# Tuning an antibody against a Dabb family protein

The target is a bacterial Dabb family protein: MIKHIVFFKLSEDGMNQKDEIVNKLNNLKNEIDFIVDLEVGLNFAQEDRACDISLIVILNSKEDLEAYAVHDKHIPVVQFIKQYATESKVVDYEVK

The starting antibody Fv, with heavy (HC) and light (LC) chains each numbered sequentially: VH: EVQLVESGGGLVQPGGSLRLSCAASGFTLRHYKMSWVRQAPGKGLEWVATIDYSGGDTYYLDSVKGRFTISRDSSKNTLYLQMNSLRAEDTAVYYCAPMAYFSLNYWGQGTLVTVSS VL: DIQMTQSPSSLSASVGDRVTITCKASQNIDIYLAWYQQKPGKAPKTLIYLADELQTGVPSRFSGSGSGTDFTLTISSLQPEDFATYFCLQVYTLPYTFGQGTKVEIK

Here is the predicted structure of the unmutated complex.
């Protein structure tokens, strides 16, 4: 079992789009049938190192993570977020 | 490592049939849109058919619709192209490829289909 | 159907030259364009995806640009191994369509 975790920081224009970003991310679970589970969170704490949005995706294997990354339902969401994200960071790990 | 191996090509008479196979390894074929693309000798590239993930909706070039059937066997991780009522214009090298990053990203070496009297 | 028109159909250039190849779509395809390199007797190889993203393992002298209808593949400093035919492909909508190809010859 793989956890794929992404944190996004948004531009000021991006903060105006945060609800649409969340909706597009949540819809990935409906569009990509091998996603085990998916959670999107909005940050509420205000501090310099805080990010604005978290994404957690649970997948069965590293092969499924590769298929997710390049998926034609995922790529348009990535491209949309790129317009508004100033930074993204990722951690991928196995759950034993 | 990702590998795709096409097979099943050969010489066939007009009106004949062939079944092409594309054996995939290093990735789960059913998670991708899979396509067949052909190239006539000395000519450009032409998309032929695509099968969608999971549910298997299929799409065809107009000139092959009704004659060709794209399918897959997930247990064998293999894509197929059943070609019926073959015509001389179907003579080409046939490639299979997955859709990744909105490109046909990995290609096999192809299998030659020759339709000749 | 979307027509993809490449220019030029062939070109000759010297090692070290900057080469540009253009691809024009008959209607808006946003960024959903890929570039391929094909050498004689070989399968095509992906160079660029999503108009401007470099495929892993492709030398940085290759770059792509454009959106909408007008796209460009650039080789910043042509090398002897870049002798090949180059194709664009739109994947915006079915049927997927290729440009007719551009043959690059090294002087």

All structures and binding outcomes here are computed predictions that only experiments could confirm.

## Step 1: HC Y32F/F102H

Is HC Y32F/F102H an upgrade? No, it is predicted to be a large downgrade. In the parent, HC Tyr32 rests on target Ala67, and HC Phe102 covers target Asp72, Ile75 and Pro76. One mutation removes a hydroxyl and the other brings a smaller, more polar ring. The variant cannot be placed reliably on the target, so we cannot tell which matters.

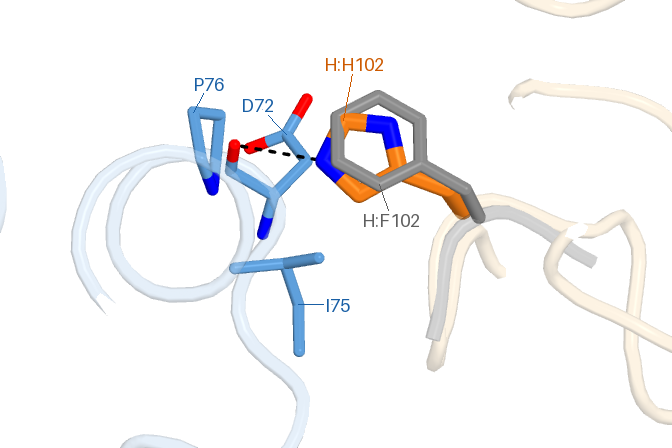
HC F102H, with the old side chain gray, the new one orange, and target Asp72, Ile75 and Pro76 blue. Throughout, dashed lines are the polar contacts of just the one model drawn; the text goes by what most predictions agree on, which may be fewer bonds.

## Step 2: HC K33S/Y53M

What should we expect from HC K33S/Y53M? Binding is likely much impaired. HC Lys33 forms a salt bridge with target Asp72, which serine hardly reaches. Methionine keeps the packing of HC Tyr53 against target His71, but neither packs against Asp72 nor hydrogen-bonds to it. That acid probably needs its polar partners.

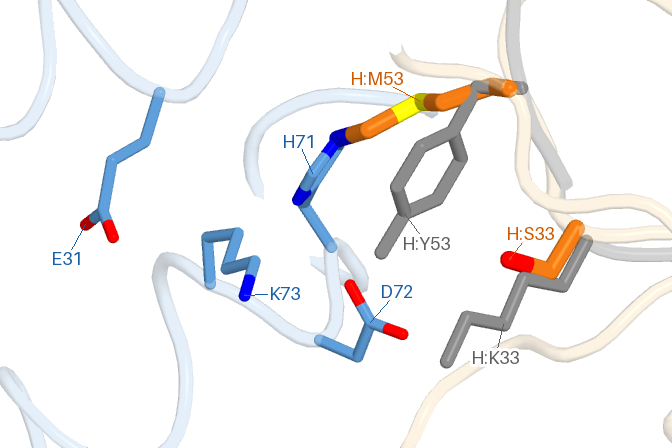
HC K33S/Y53M beside target His71 and Asp72.

## Step 3: HC A100Y/Y101W

Does HC A100Y/Y101W improve on the parent? No, it is a computed downgrade. HC Tyr100 adds a hydrogen bond to target Glu66, and HC Trp101 still lies against target Val70 and Ile75. However, the backbone hydrogen bond from position 101 to Val70 disappears, and HC His31 leaves target Ala67. The extra bulk may unseat the loop.

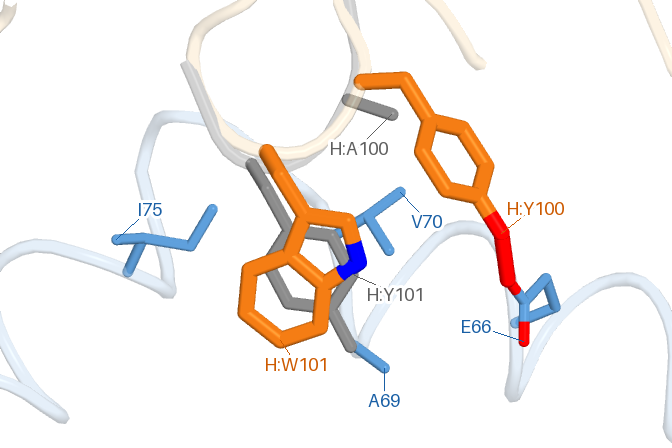
HC A100Y/Y101W near target Glu66, Val70 and Ile75.

## Step 4: HC K33R/G55D

Is HC K33R/G55D an upgrade? Yes, a predicted upgrade, and both mutations carry forward. HC Arg33 keeps the salt bridge to target Asp72, though without lysine's packing. HC position 55 makes no lasting contact before or after, and HC Thr28 loses its hydrogen bond to target Glu63. Arginine's flat guanidinium may suit the carboxylate better, but the contacts do not explain the gain.

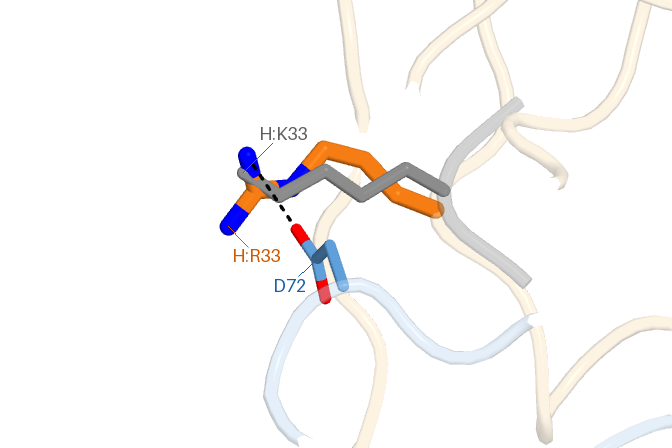
HC K33R with target Asp72.

## Step 5: HC R30H/Y32M and LC I31V/Y32S

How should HC R30H/Y32M with LC I31V/Y32S fare? Likely far worse than the parent, and no dependable complex emerges. In the parent, HC Arg30 forms a salt bridge with target Asp33, HC Tyr32 meets target Ala67, LC Ile31 meets target Gln79, and LC Tyr32 grazes target Pro76. Giving up a charge and both aromatic rings may remove too much support.

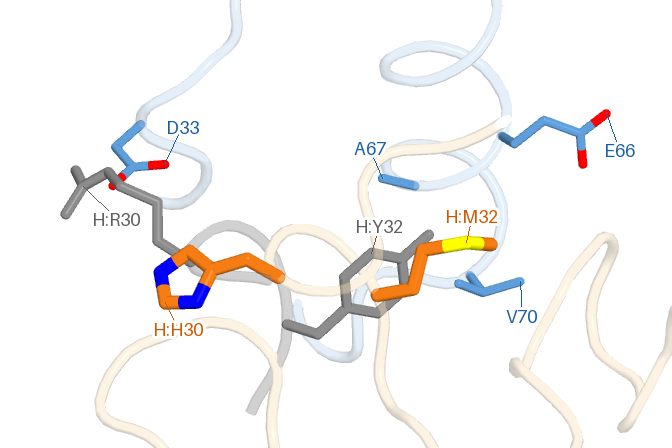
HC R30H/Y32M near target Asp33, Ala67 and Val70.

## Step 6: HC R30L/Y32N

Is HC R30L/Y32N an upgrade over the parent? No, it is modelled as a steep downgrade, with no clear binding position. Leucine cannot replace the salt bridge to target Asp33, and small, polar asparagine offers target Ala67 little of tyrosine's surface. Either loss could be responsible.

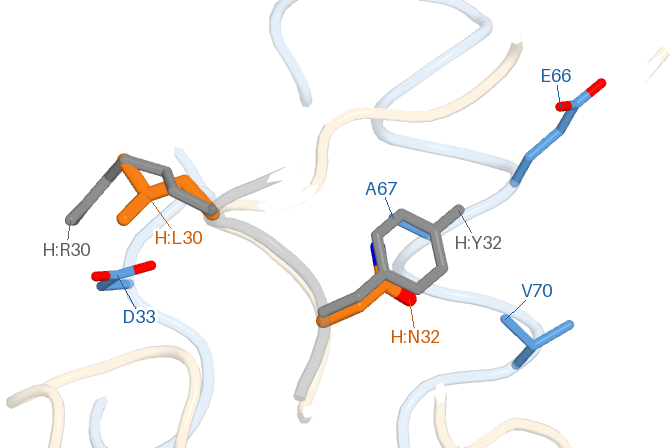
HC R30L/Y32N near target Asp33, Ala67 and Val70.

## Step 7: HC Y32W/Y101R and LC I31L/L50R

Is HC Y32W/Y101R with LC I31L/L50R an upgrade? No, the prediction is a large downgrade and an uncertain geometry. HC Tyr101 and LC Leu50 both pack against target Ile75, so arginines would bring charge to a nonpolar spot. Tryptophan enlarges the ring beside target Ala67, and leucine moves the branch point beside target Gln79. Their effects cannot be separated.

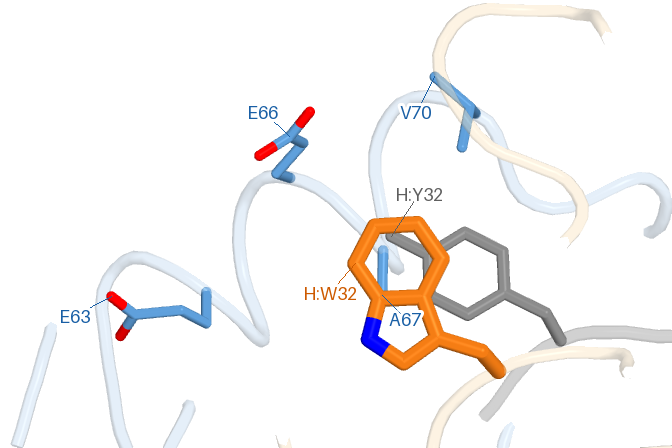
HC Y32W among target Glu63, Glu66, Ala67 and Val70.

## Step 8: HC R33K/Y101R

What is the outlook for HC R33K/Y101R? Binding is likely impaired. Lysine retains the salt bridge to target Asp72, while the hydrogen bond from HC Tyr53 moves to that residue's backbone. HC Arg101 keeps tyrosine's backbone bond and packing with target Val70 but loses target Ile75. That lost nonpolar contact is a plausible cost, as is the return to lysine.

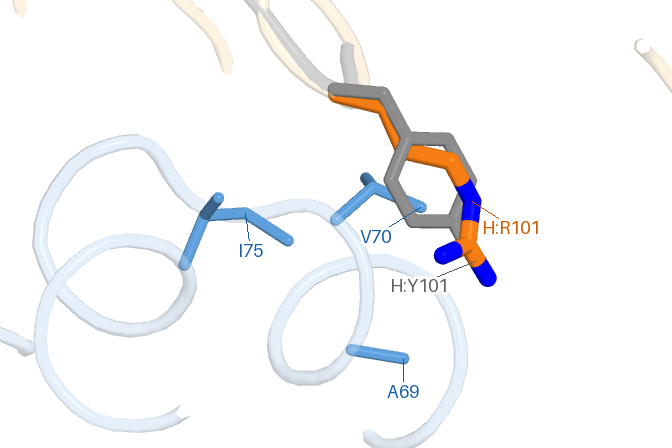
HC Y101R beside target Ala69, Val70 and Ile75.

## Step 9: HC Y101R/F102A

Does HC Y101R/F102A beat the parent? No, it is expected to bind far worse. HC Arg101 gains a salt bridge to target Glu66, and HC Met99 now meets target Asp72. Yet Arg101 lets go of target Ile75, and alanine keeps none of phenylalanine's packing against Asp72, Ile75 and Pro76. A new charge pair apparently cannot make up for uncovering this patch.

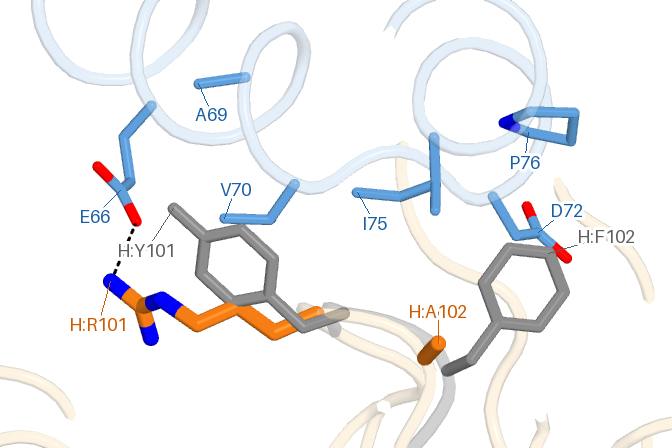
HC Y101R/F102A with target Glu66, Val70, Asp72, Ile75 and Pro76.

## Step 10: HC A100G/F102R

Is HC A100G/F102R an upgrade? Yes, a computed upgrade, and it becomes the parent. Glycine gives up alanine's contact with target Val70, while HC Arg102 packs against Val70 and Ile75. HC Tyr101 now covers target Asp72, Ile75 and Pro76, as phenylalanine did, and its backbone hydrogen-bonds to Asp72. Glycine's flexibility may allow this rearrangement, although neither mutation is tested alone.

Elsewhere, HC Tyr53 switches its hydrogen bond to the backbone of Asp72, HC Arg30 loses its salt bridge to target Asp33, and HC His31 leaves target Ala67.

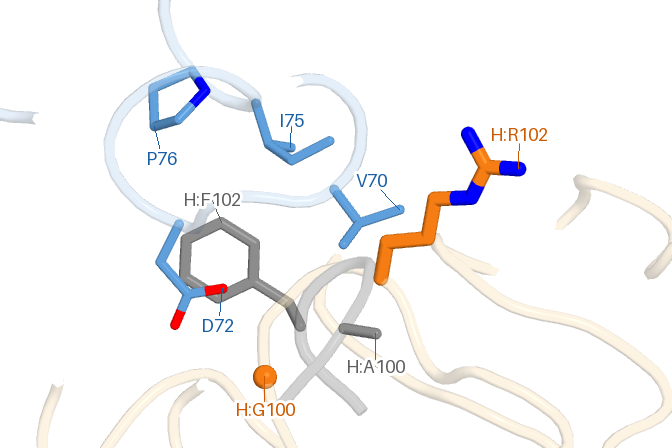
HC A100G/F102R with target Val70, Asp72, Ile75 and Pro76.

## Step 11: HC T28D/R30Y/S54G/Y101F

What should HC T28D/R30Y/S54G/Y101F do to binding? It likely weakens it greatly, and the antibody shifts on the target. HC Phe101 preserves tyrosine's contacts, but HC Gly54 loses serine's hydrogen bond to target Asp33. HC Tyr30 loses arginine's faint touch on the same acid, and HC position 28 stays unengaged. Releasing Asp33 is one possible cause.

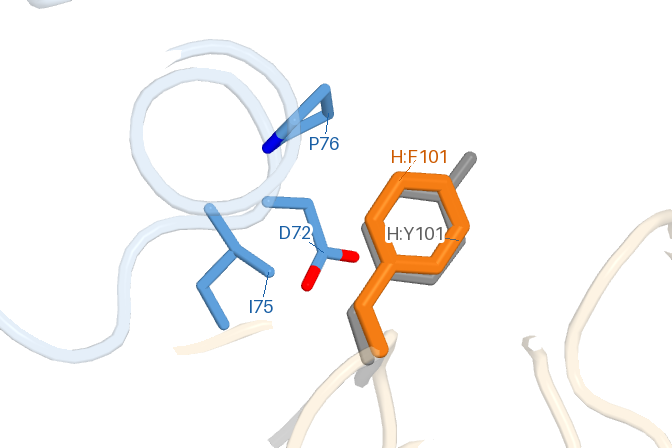
HC Y101F beside target Asp72, Ile75 and Pro76.

## Step 12: HC Y53F/G100A/Y101W/L104P

Is HC Y53F/G100A/Y101W/L104P an upgrade over the parent? No, it is a large predicted downgrade without a trustworthy complex. HC Phe53 lacks the hydroxyl for bonding to the backbone of target Asp72. Alanine and proline would restrict the loop just as tryptophan demands more room, and proline also replaces the leucine lying against target Val70. Any of these might spoil the fit.

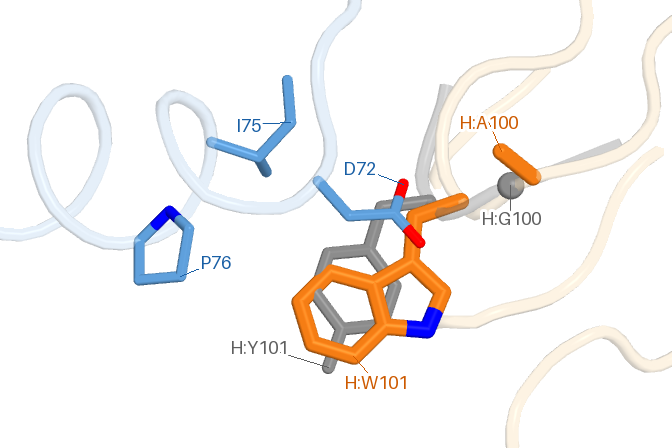
HC G100A/Y101W near target Asp72, Ile75 and Pro76.

## Step 13: HC S54R/Y101N/L104V and LC I31L

Is HC S54R/Y101N/L104V with LC I31L an upgrade? No, it is computed to be far worse, with its placement unresolved. Asparagine removes the ring covering target Asp72, Ile75 and Pro76, and valine shortens the reach toward target Val70. Arginine could pair with target Asp33 but may be too long for serine's place. LC Leu31 reshapes the side chain next to target Gln79.

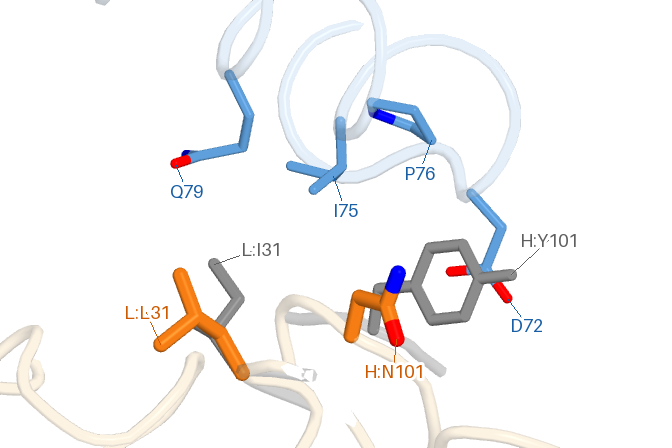
HC Y101N and LC I31L, overlaid on the parent's pose, with target Asp72, Ile75, Pro76 and Gln79.

## Step 14: LC Y32R/L50I

Where does LC Y32R/L50I leave binding? Likely far below the parent, with no convincing arrangement on the target. LC Tyr32 only brushes target Ile75 and Pro76, while LC Leu50 packs against Ile75. A charge beside that nonpolar patch may be costly, or isoleucine's branch near the backbone may fit poorly.

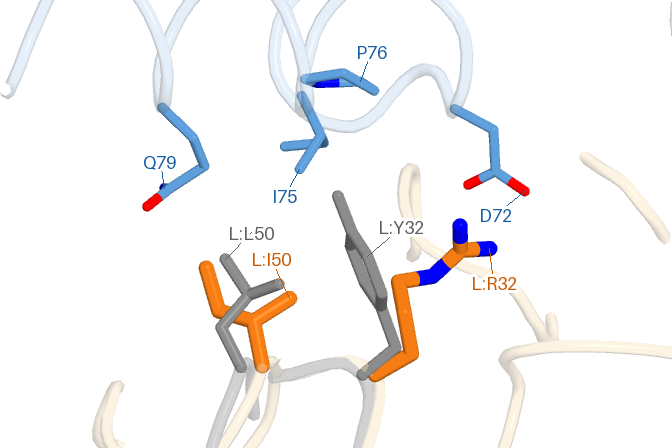
LC Y32R/L50I, overlaid on the parent's pose, near target Ile75, Pro76 and Gln79.

## Step 15: HC G26Y/D52S/R102A and LC L94D

Does HC G26Y/D52S/R102A with LC L94D improve on the parent? Yes, it is a predicted upgrade, and all these mutations stay. HC Ala102 keeps arginine's packing against target Val70 and Ile75, while HC Leu104 and Tyr106 gain packing against target Glu66. HC position 26 still only skims target Glu63, and neither HC position 52 nor LC position 94 holds a contact before or after.

Why does alanine reach the target here and not in step 9? Perhaps because the loop has rearranged and HC Tyr101 remains. Still, no single mutation can take the credit.

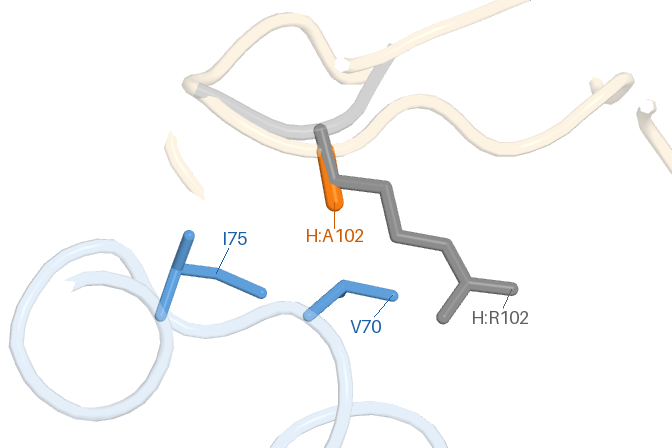
HC R102A with target Val70 and Ile75.

## What does this target want?

The best design carries HC G26Y/K33R/D52S/G55D/A100G/F102A and LC L94D, and is predicted to bind far better than the start: VH: EVQLVESGGGLVQPGGSLRLSCAASYFTLRHYRMSWVRQAPGKGLEWVATISYSDGDTYYLDSVKGRFTISRDSSKNTLYLQMNSLRAEDTAVYYCAPMGYASLNYWGQGTLVTVSS VL: DIQMTQSPSSLSASVGDRVTITCKASQNIDIYLAWYQQKPGKAPKTLIYLADELQTGVPSRFSGSGSGTDFTLTISSLQPEDFATYFCLQVYTDPYTFGQGTKVEIK

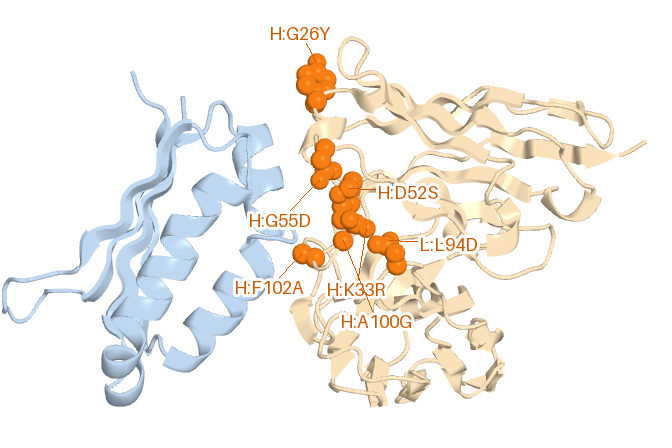
The final complex, with the target pale blue, the binder pale orange and side chains that differ from the start as orange spheres.

The predictions favor polar partners for the target's acids. Target Asp72 takes a positive charge at HC 33, arginine in the best design, and hydrogen bonds with HC Tyr53 and the backbone of HC Tyr101. HC Ser54, His31 and Tyr106 hydrogen-bond to target Asp33, Asp64 and Glu66, respectively, while LC Glu53 pairs with target Lys82.

They also favor covering target Ala67, Val70, Ile75 and Pro76, using tyrosines at HC 32 and 101 and leucines at HC 104 and LC 50, with LC Ile31 against target Gln79. Alongside HC Gly100 and Tyr101, alanine suffices at HC 102.

They disfavor stripping Asp72 of its partners or uncovering Ile75. Every variant replacing HC Tyr32 or Tyr101 fares worse, even with another aromatic ring, though always in company with other mutations.